Target, an SsgA family sporulation/cell division regulator: MTTSRFTPNGFVLSSVTTVPTAGGPLKVMVVSMASASLTDYRLSTHDSPGRLALSADRLDLGGNVLLYLTRLSGCVEGVFCVTFTPDKLPMPPVIPPGVFLTRVEAEQALVTSDSIVARSLRLRAEPSPP

Starting antibody Fv, with VH and VL each numbered sequentially: VH: QVQLQESGPGLVKPSETLSLTCTVSGFSVSNSYLHWVRQAPGKGLEWLGVINGTGDTQYNTPFTSRLTISVDTSKNQFSLKLSSVTAADTAVYYCARQYVTVFDHWGQGTLVTVSS VL: EIVLTQSPDFQSVTPKEKVTITCRASQSVSLLLHWYQQKPDQSPKLLIKHATTLESGIPSRFSGSGSGTDFTLTINSLEAEDAATYYCQQFYTFPLTFGQGTKLEIK

Co-folded model of the target and the binder:
């Protein structure tokens, strides 16, 4: 998953847990938010023989947002770039009001939210890279 | 079973250092954010600070000069030291686990009295 | 720092009555407002998380409402065992803060 601008509201990094997968338990960070907005959202999956790409000009997550991530990277206020993983939890576990991240990349296992609103939603099947 | 338990001296002399340990079982301190909270007799709850498994900390503003929180992952423990104590530091001290955005498990608390 | 102001500070109530406790934040905390119950000589116990979500094992007579700056804890039919001090707490930004507490006593 990528987004050019990620603006969370009530962002709290919780803890590390495991989620079941076909390849066994996967170690993830649990992230909670009350809401978030994402600009130039893109999600790619890898299915044989190709991959699916989901994109939107804007994605708004509303209510009880939970993200289960193996990696999150981005640049705080466009300036200070960071990468978070389950093996090293950040300090502090909260993002102050009004802070945003740019050039965000995330590897996610699961997302839950009360509502998801997309603008200009597109789905494409793409060939696997050679 | 998730459990936290505070331990340490119940009486500390003024100007000395208050030192407490929280022993944790049922989860790893290395995978968690762990907090200290205190409560003066007859008063409300006051958040002191937080530590992660690599020893990074954040402290409440009034305590930044006197408070040290540390972690020992090999013993599954984290600790609190508060220097230069006065009678105002007399309180029940709690350790607590952060789960998502809440304190879901607390220690039973230990009273520390600052008295001559 | 976000100040949480509870009302009332103290209330003496009869069993079976409805009790309402308010918590006002000095600035928005969105839904990151939680309620704890503390009985005498005990550690705090989580009642309500994220303003409205009842914690597992908590009786359904407890409920929470609100968002942003104004929050309410309601006990719809007070039981004698509900005599305790109740605290709101925000987890929106550091430093984490608690309300000053509301003590409920049984008449």
């Amino acid at each position: 998953m990528t987004t050019s601008r990620f603006t969370p509201n009530g962002f709290v990094l919780s803890s590390v847990t495991t989620v079941p997968t076909a390849g066994g338990p996967l170690k993830v960070m649990v992230v909670s938010m009350a809401s978030a907005s994402l600009t130039d959202y893109r999600l790619s999956t890898h299915d044989s023989p190709g991959r699916l790409a989901l994109s939107a000009d804007r994605l708004d997550l509303g209510g009880n947002v939970l993200l289960y991530l193996t990696r999150l990277s981005g640049c705080v206020e466009g300036v200070f770039c960071v990468t978070f993983t389950p093996d090293k939890l950040p300090m502090p576990p909260v993002i102050p009001p009004g802070v945003f991240l740019t050039r965000v990349e995330a590897e996610q296992a699961l997302v839950t939210s009360d509502s998801i609103v997309a603008r200009s939603l597109r789905l494409r099947a793409e060939p696997s890279p050679p | 079973q998730v459990q936290l338990q505070e331990s340490g001296p119940g009486l500390v002399k003024p100007s000395e250092t208050l030192s407490l340990t929280c022993t944790v079982s049922g989860f790893s301190v290395s995978n968690s954010y762990l907090h200290w909270v205190r409560q003066a007799p007859g008063k409300g709850l006051e958040w002191l600070g937080v530590i992660n498994g690599t020893g990074d900390t954040q402290y409440n503003t009034p305590f930044t000069s006197r408070l040290t929180i540390s972690v020992d992952t090999s013993k599954n423990q984290f600790s609190l030291k508060l220097s230069s104590v006065t009678a105002a530091d007399t309180a029940v001290y709690y350790c607590a686990r952060q789960y998502v955005t809440v304190f879901d498990h607390w220690g039973q608390g230990t009273l520390v009295t600052v008295s001559s | 720092e976000i100040v949480l102001t509870q009302s009332p500070d103290f209330q003496s109530v009869t069993p079976k009555e409805k009790v309402t406790i308010t918590c006002r934040a000095s600035q928005s905390v969105s839904l990151l407002l939680h309620w704890y119950q503390q009985k005498p000589d005990q550690s705090p116990k989580l009642l309500i998380k994220h303003a409205t979500t009842l914690e597992s094992g908590i009786p359904s007579r407890f409920s929470g409402s609100g968002s942003g700056t104004d929050f309410t804890l309601t006990i719809n039919s007070l039981e004698a065992e509900d005599a305790a001090t109740y605290y709101c707490q925000q987890f929106y930004t550091f430093p984490l803060t608690f309300g000053q507490g509301t003590k409920l006593e049984i008449k």

All structures and outcomes described here are computed predictions and have not been verified by measurement.

## Mutant 1

VH Val100Glu and VL Leu32Ile together are predicted to be beneficial. In CDR-H3, Glu100 keeps the backbone hydrogen bond to target Ser14, but its longer side chain rests against target Leu66, whereas valine lay against Ser14. In CDR-L1, leucine's contact with target Gly10 gives way to marginal contacts with Gly10 and Ala34, and elsewhere VH Gln58 loses target Pro92. Reaching Leu66 may explain the gain, although the two edits cannot be separated. Both enter the parent sequence.

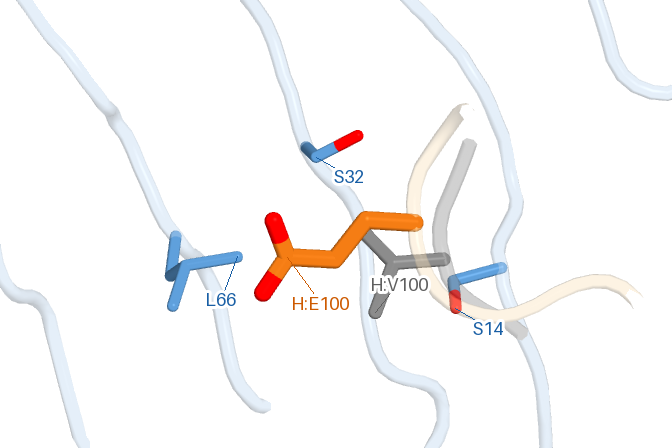
VH Val100Glu beside target Ser14, Ser32 and Leu66, with the old side chain gray, the new one orange and target residues blue. Only one of the repeated predictions is pictured each time, with dashes for its possible hydrogen bonds; some don't hold up in repeat predictions, and the text doesn't count them.

## Mutant 2

VH Gln98Thr is expected to reduce affinity sharply. The glutamine, in CDR-H3, hydrogen bonds to the backbone of target Leu13, a strand residue. With threonine, no reliable complex is predicted, plausibly because the shorter, branched side chain cannot reach that backbone. Gln98 is retained.

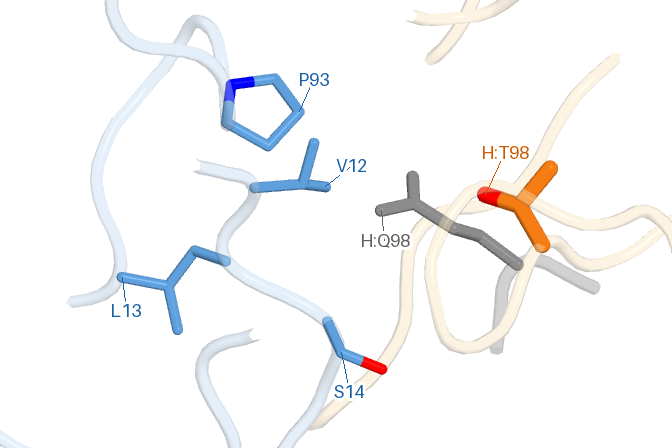
VH Gln98Thr superimposed on the parent pose, with target Val12, Leu13, Ser14 and Pro93.

## Mutant 3

VL Tyr92Gly is predicted to be roughly neutral. The CDR-L3 tyrosine hydrogen bonds to target Asn9 and lies against Asn9, Gly10 and Pro97, while glycine only grazes target Val94, Pro96 and Pro97. Also lost are the contacts of VH Tyr33 with target Ser14 and VL Phe91 with target Val12, and the hydrogen bond from VH Asn52 to target Leu89. The contacts do not explain why these losses are tolerated. The parent sequence keeps tyrosine.

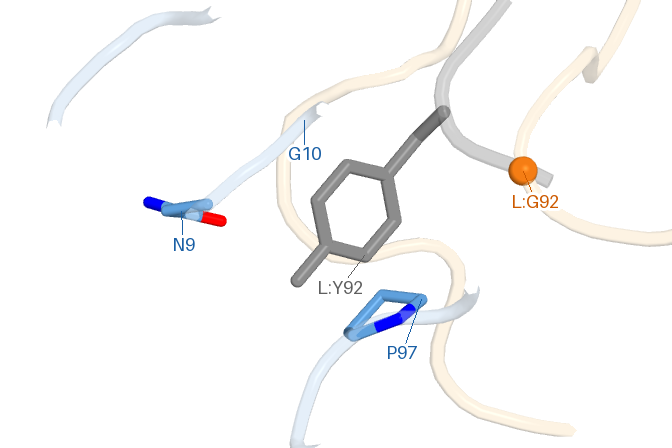
VL Tyr92Gly with target Asn9, Gly10 and Pro97.

## Mutant 4

For VH Tyr33Leu with VH Glu100Tyr, the predicted effect is strongly negative. Tyr33, in CDR-H1, spans target strand residues Leu13 and Ser14 and loop residues Leu89, Met91 and Pro93, and hydrogen bonds to the Pro90 backbone. VH Glu100 engages target Ser14 and Leu66. The mutant cannot be placed reliably on the target, which could reflect the missing ring at VH 33, the added bulk at VH 100, or both. Neither edit is kept.

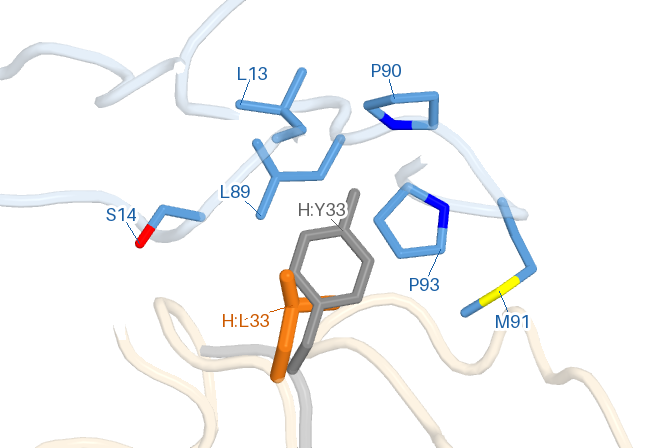
VH Tyr33Leu overlaid on the parent pose, with target Leu13, Ser14, Leu89, Pro90, Met91 and Pro93.

## Mutant 5

With VL Tyr92Arg, predicted affinity decreases greatly. Tyrosine covers target Asn9, Gly10 and Pro97, whereas the arginine variant has no dependable binding geometry. Because glycine is tolerated here, loss of the ring is unlikely to be the whole cause. A long, positively charged side chain may be hard to accommodate against this uncharged patch. The edit is discarded.

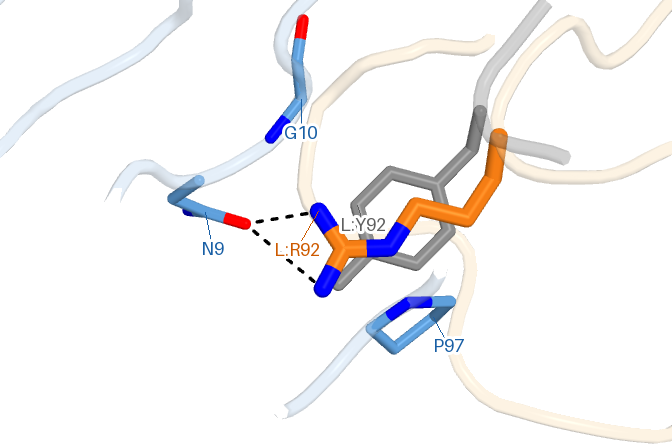
VL Tyr92Arg near target Asn9, Gly10 and Pro97.

## Mutant 6

VH Glu100Leu is expected to enhance affinity. Leucine preserves the backbone hydrogen bond to target Ser14 and the contact with target Leu66, and adds packing against target Ser32. A nonpolar side chain probably suits the neighborhood of Leu66 better than a carboxylate, which is costly to shield from water. Leu100 joins the parent sequence.

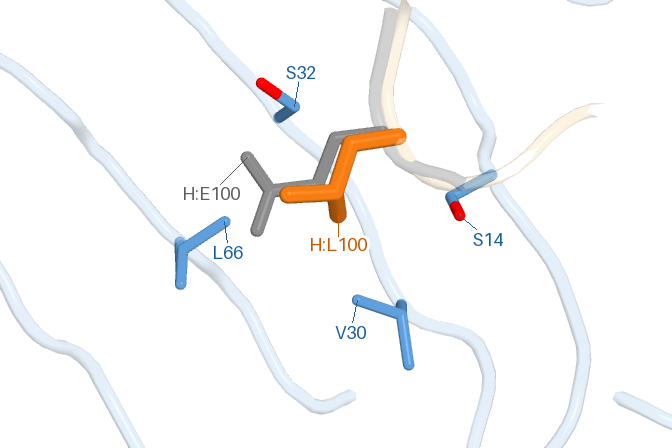
VH Glu100Leu with target Ser14, Val30, Ser32 and Leu66.

## Mutant 7

Combining VH Tyr33Val and VH Asn52Tyr is predicted to be very harmful. In the parent sequence, Tyr33 and the CDR-H2 residue Asn52 hydrogen bond to the target backbone at Pro90 and Leu89, respectively, and both touch target Met91. The mutant yields no trustworthy complex. Both bonds to this loop are probably lost, though each edit's share is unknown. Neither is carried forward.

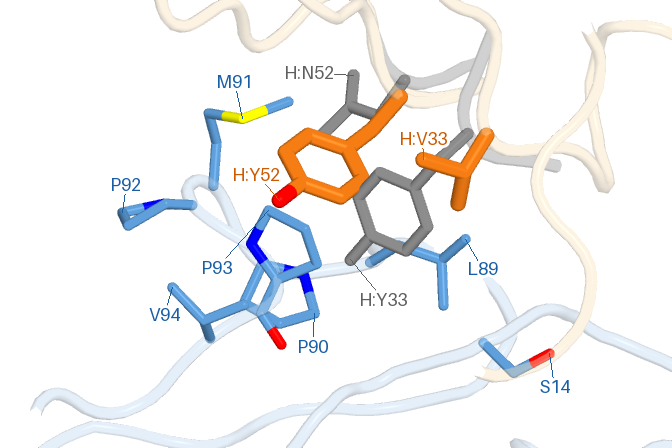
VH Tyr33Val and Asn52Tyr laid onto the parent pose, with target Ser14 and Leu89 through Val94.

## Mutant 8

VH Leu100Ser has a large negative predicted effect. Serine retains the backbone hydrogen bond to target Ser14 and forms another to target Ser32, but gives up leucine's packing against Ser32 and Leu66. VH Tyr33 also loses packing with target Ser14 and Pro90. The added polar bond appears to be poor compensation for a side chain long enough to reach Leu66. Leucine stays.

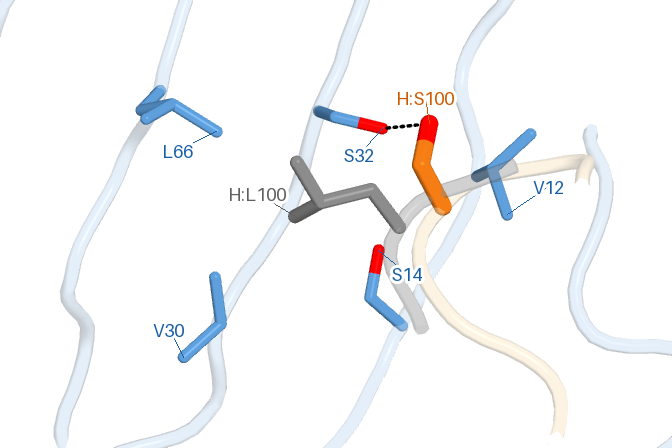
VH Leu100Ser among target Val12, Ser14, Val30, Ser32 and Leu66.

## Mutant 9

Predicted affinity decreases with VL Phe94Val. The CDR-L3 phenylalanine lies along target Pro92, Pro93 and Val94, and the smaller replacement misses Pro93. Aromatic rings stack well on prolines, so this loss likely outweighs the contact that VH Gln58 regains with target Pro92. The parent sequence is unchanged.

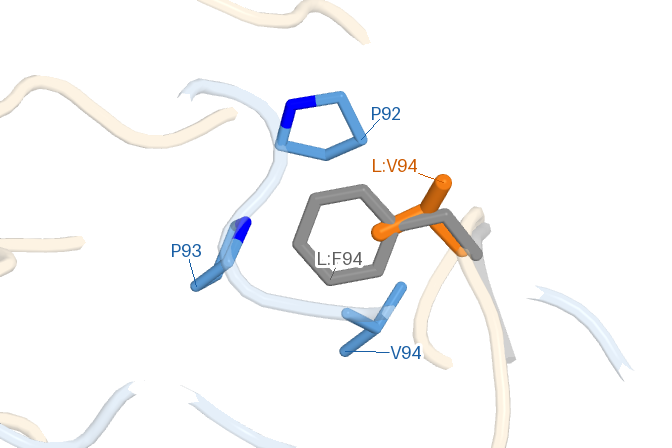
VL Phe94Val beside target Pro92, Pro93 and Val94.

## Mutant 10

VH Tyr33Phe is predicted to be highly deleterious. The ring still meets target Leu13, Ser14, Leu89, Met91 and Pro93, but both the hydrogen bond and the packing with Pro90 disappear. Since only the hydroxyl is removed, its bond to the target backbone appears to be a major anchor that ring packing cannot replace. Tyrosine is retained.

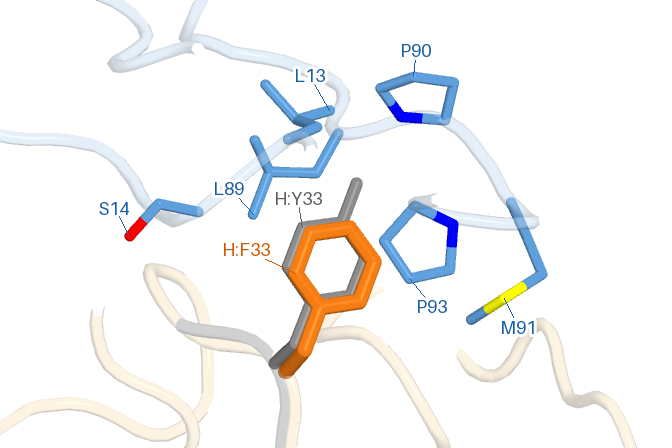
VH Tyr33Phe with target Leu13, Ser14, Leu89, Pro90, Met91 and Pro93.

## Mutant 11

VH Tyr33Phe paired with VH Thr54Asp is expected to reduce affinity. Phenylalanine again lacks the bond to target Pro90, and VH Leu100 loses target Ser32. In CDR-H2, threonine skims target Asp87, whereas aspartate brushes target Lys88 and Leu89. The penalty is milder than for Tyr33Phe alone, suggesting that a negative charge near Lys88 offsets part of it. Neither edit is adopted.

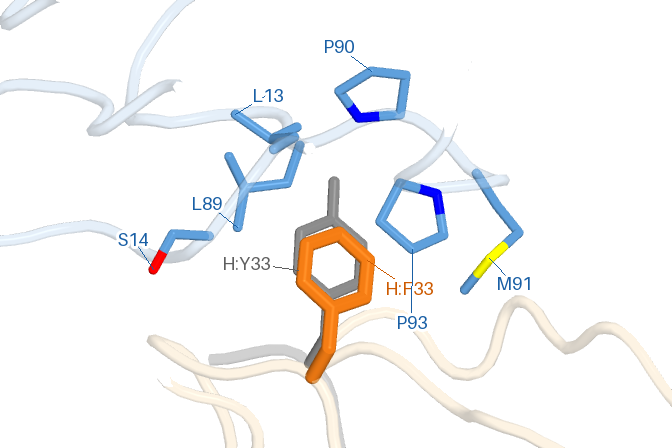
VH Tyr33Phe in this double mutant, with target Leu13, Ser14, Leu89, Pro90, Met91 and Pro93.

## Mutant 12

The predicted effect of VH Ser32Arg with VL Ser30Asn is negative. The VH serine, in CDR-H1, scarcely reaches target Leu89, while arginine lies against target Ser15. In CDR-L1, asparagine packs against target Ala34, where serine only grazed Asn9 and Ala34. These closer contacts do not account for the decline, and it cannot be assigned to either edit. Both are dropped.

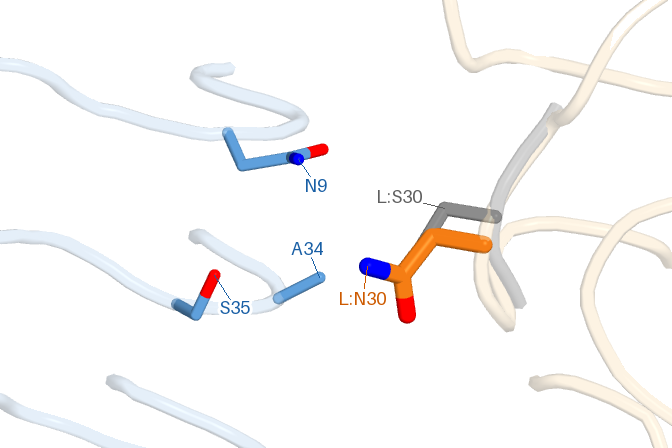
VL Ser30Asn near target Asn9, Ala34 and Ser35.

## Mutant 13

VH Ser32Val and VH Tyr33Asn are jointly predicted to be very harmful. Ser32 has only a glancing contact with target Leu89, but Tyr33 bridges the target's strand and proline-rich loop. No convincing bound arrangement emerges for the mutant. Asparagine is probably too small to form that bridge, although valine may also contribute. The parent sequence stands.

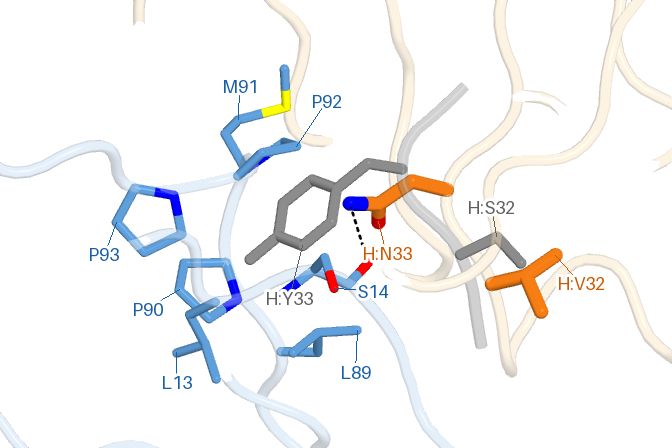
VH Tyr33Asn and Ser32Val with target Leu13, Ser14 and Leu89 through Pro93.

## Mutant 14

When VH Asp56Ile accompanies VL Tyr92Phe, predicted affinity decreases steeply. Asp56, in CDR-H2, rests on target Met91, and VL Tyr92 hydrogen bonds to target Asn9. The mutant's placement is too uncertain to assign contacts. Glycine at VL 92 forfeits the same bond without evident cost, which casts suspicion on the branched, nonpolar isoleucine, but neither edit is tested alone. Neither is retained.

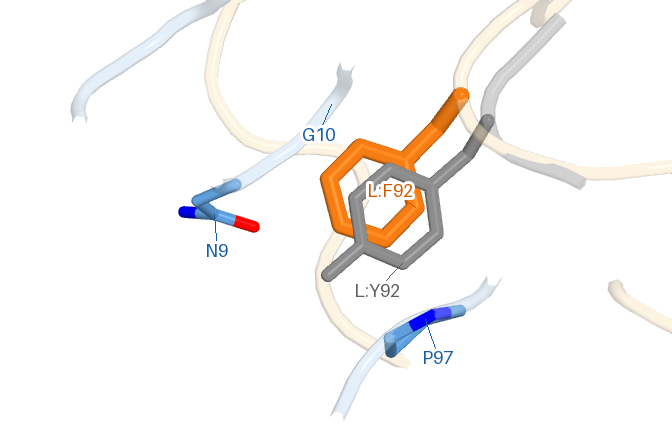
VL Tyr92Phe beside target Asn9, Gly10 and Pro97.

## Mutant 15

VH Tyr33His with VH Asn52Glu is predicted to be strongly deleterious. The original residues hydrogen bond to the backbone of target Pro90 and Leu89, and the mutant gives no reliable complex. Histidine may fall short of the tyrosine hydroxyl's position, while glutamate, unlike asparagine, normally cannot donate a hydrogen bond to a backbone carbonyl. Either could be responsible, and both are discarded.

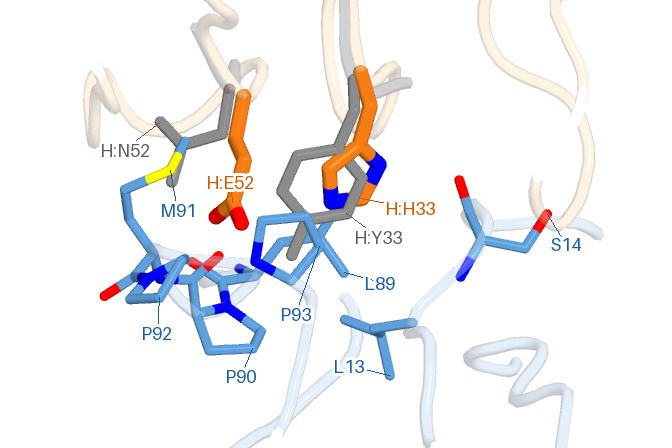
VH Tyr33His and Asn52Glu superimposed on the parent pose, with target Leu13, Ser14 and Leu89 through Pro93.

## Mutant 16

With VH Ser32Tyr and VH Thr54Glu, predicted affinity increases. Tyrosine exchanges serine's faint contact with target Leu89 for packing against target Ser15. Glutamate lies against target Lys88, where threonine only skimmed Asp87. Charge attraction is a plausible contributor, consistent with mutant 11, and mutant 12 shows that reaching Ser15 does not guarantee a gain. Neither edit is isolated, however, and both enter the parent sequence.

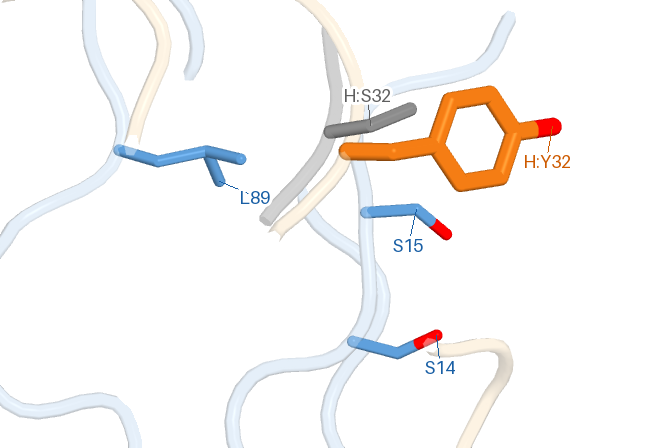
VH Ser32Tyr with target Ser14, Ser15 and Leu89.

## Final design and target preferences

Mutant 16 is the best design overall, with predicted affinity far above that of the starting Fv. It carries VH Ser32Tyr, Thr54Glu and Val100Leu, together with VL Leu32Ile.

Final sequence: VH: QVQLQESGPGLVKPSETLSLTCTVSGFSVSNYYLHWVRQAPGKGLEWLGVINGEGDTQYNTPFTSRLTISVDTSKNQFSLKLSSVTAADTAVYYCARQYLTVFDHWGQGTLVTVSS VL: EIVLTQSPDFQSVTPKEKVTITCRASQSVSLILHWYQQKPDQSPKLLIKHATTLESGIPSRFSGSGSGTDFTLTINSLEAEDAATYYCQQFYTFPLTFGQGTKLEIK

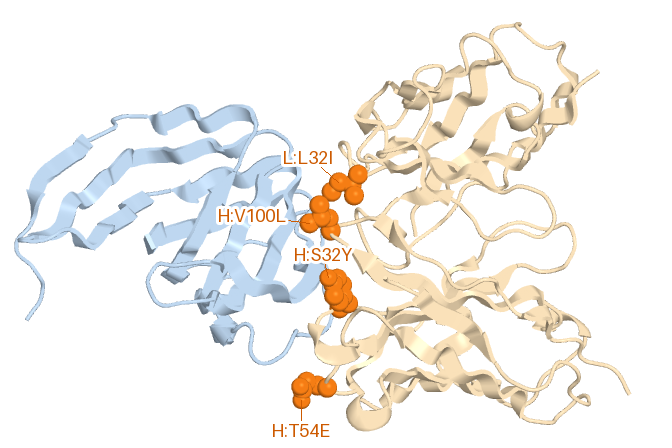
The final complex, with the target pale blue, the binder pale orange and side chains that differ from the start as orange spheres.

The predictions favor a binder that holds both the target strand from Val12 to Val16 and the target loop from Leu89 to Val94. Hydrogen bonds to the target backbone appear central, calling for tyrosine at VH 33, with its hydroxyl on Pro90, and glutamine at VH 98 to reach Leu13. VH Asn52 and Asp56, both against target Met91, are best kept, although they are altered only alongside other edits.

Around these anchors, the predictions favor leucine at VH 100 against target Leu66 and an aromatic ring at VL 94 along target Pro92 and Pro93. At the periphery, they favor tyrosine at VH 32 paired with glutamate at VH 54, near target Lys88. Isoleucine at VL 32 is compatible, but its own contribution is unknown. They disfavor removing the VH Tyr33 hydroxyl, shortening VH 98 or VL 94, placing a small polar residue at VH 100, and introducing arginine at VL 92, even though that position tolerates glycine.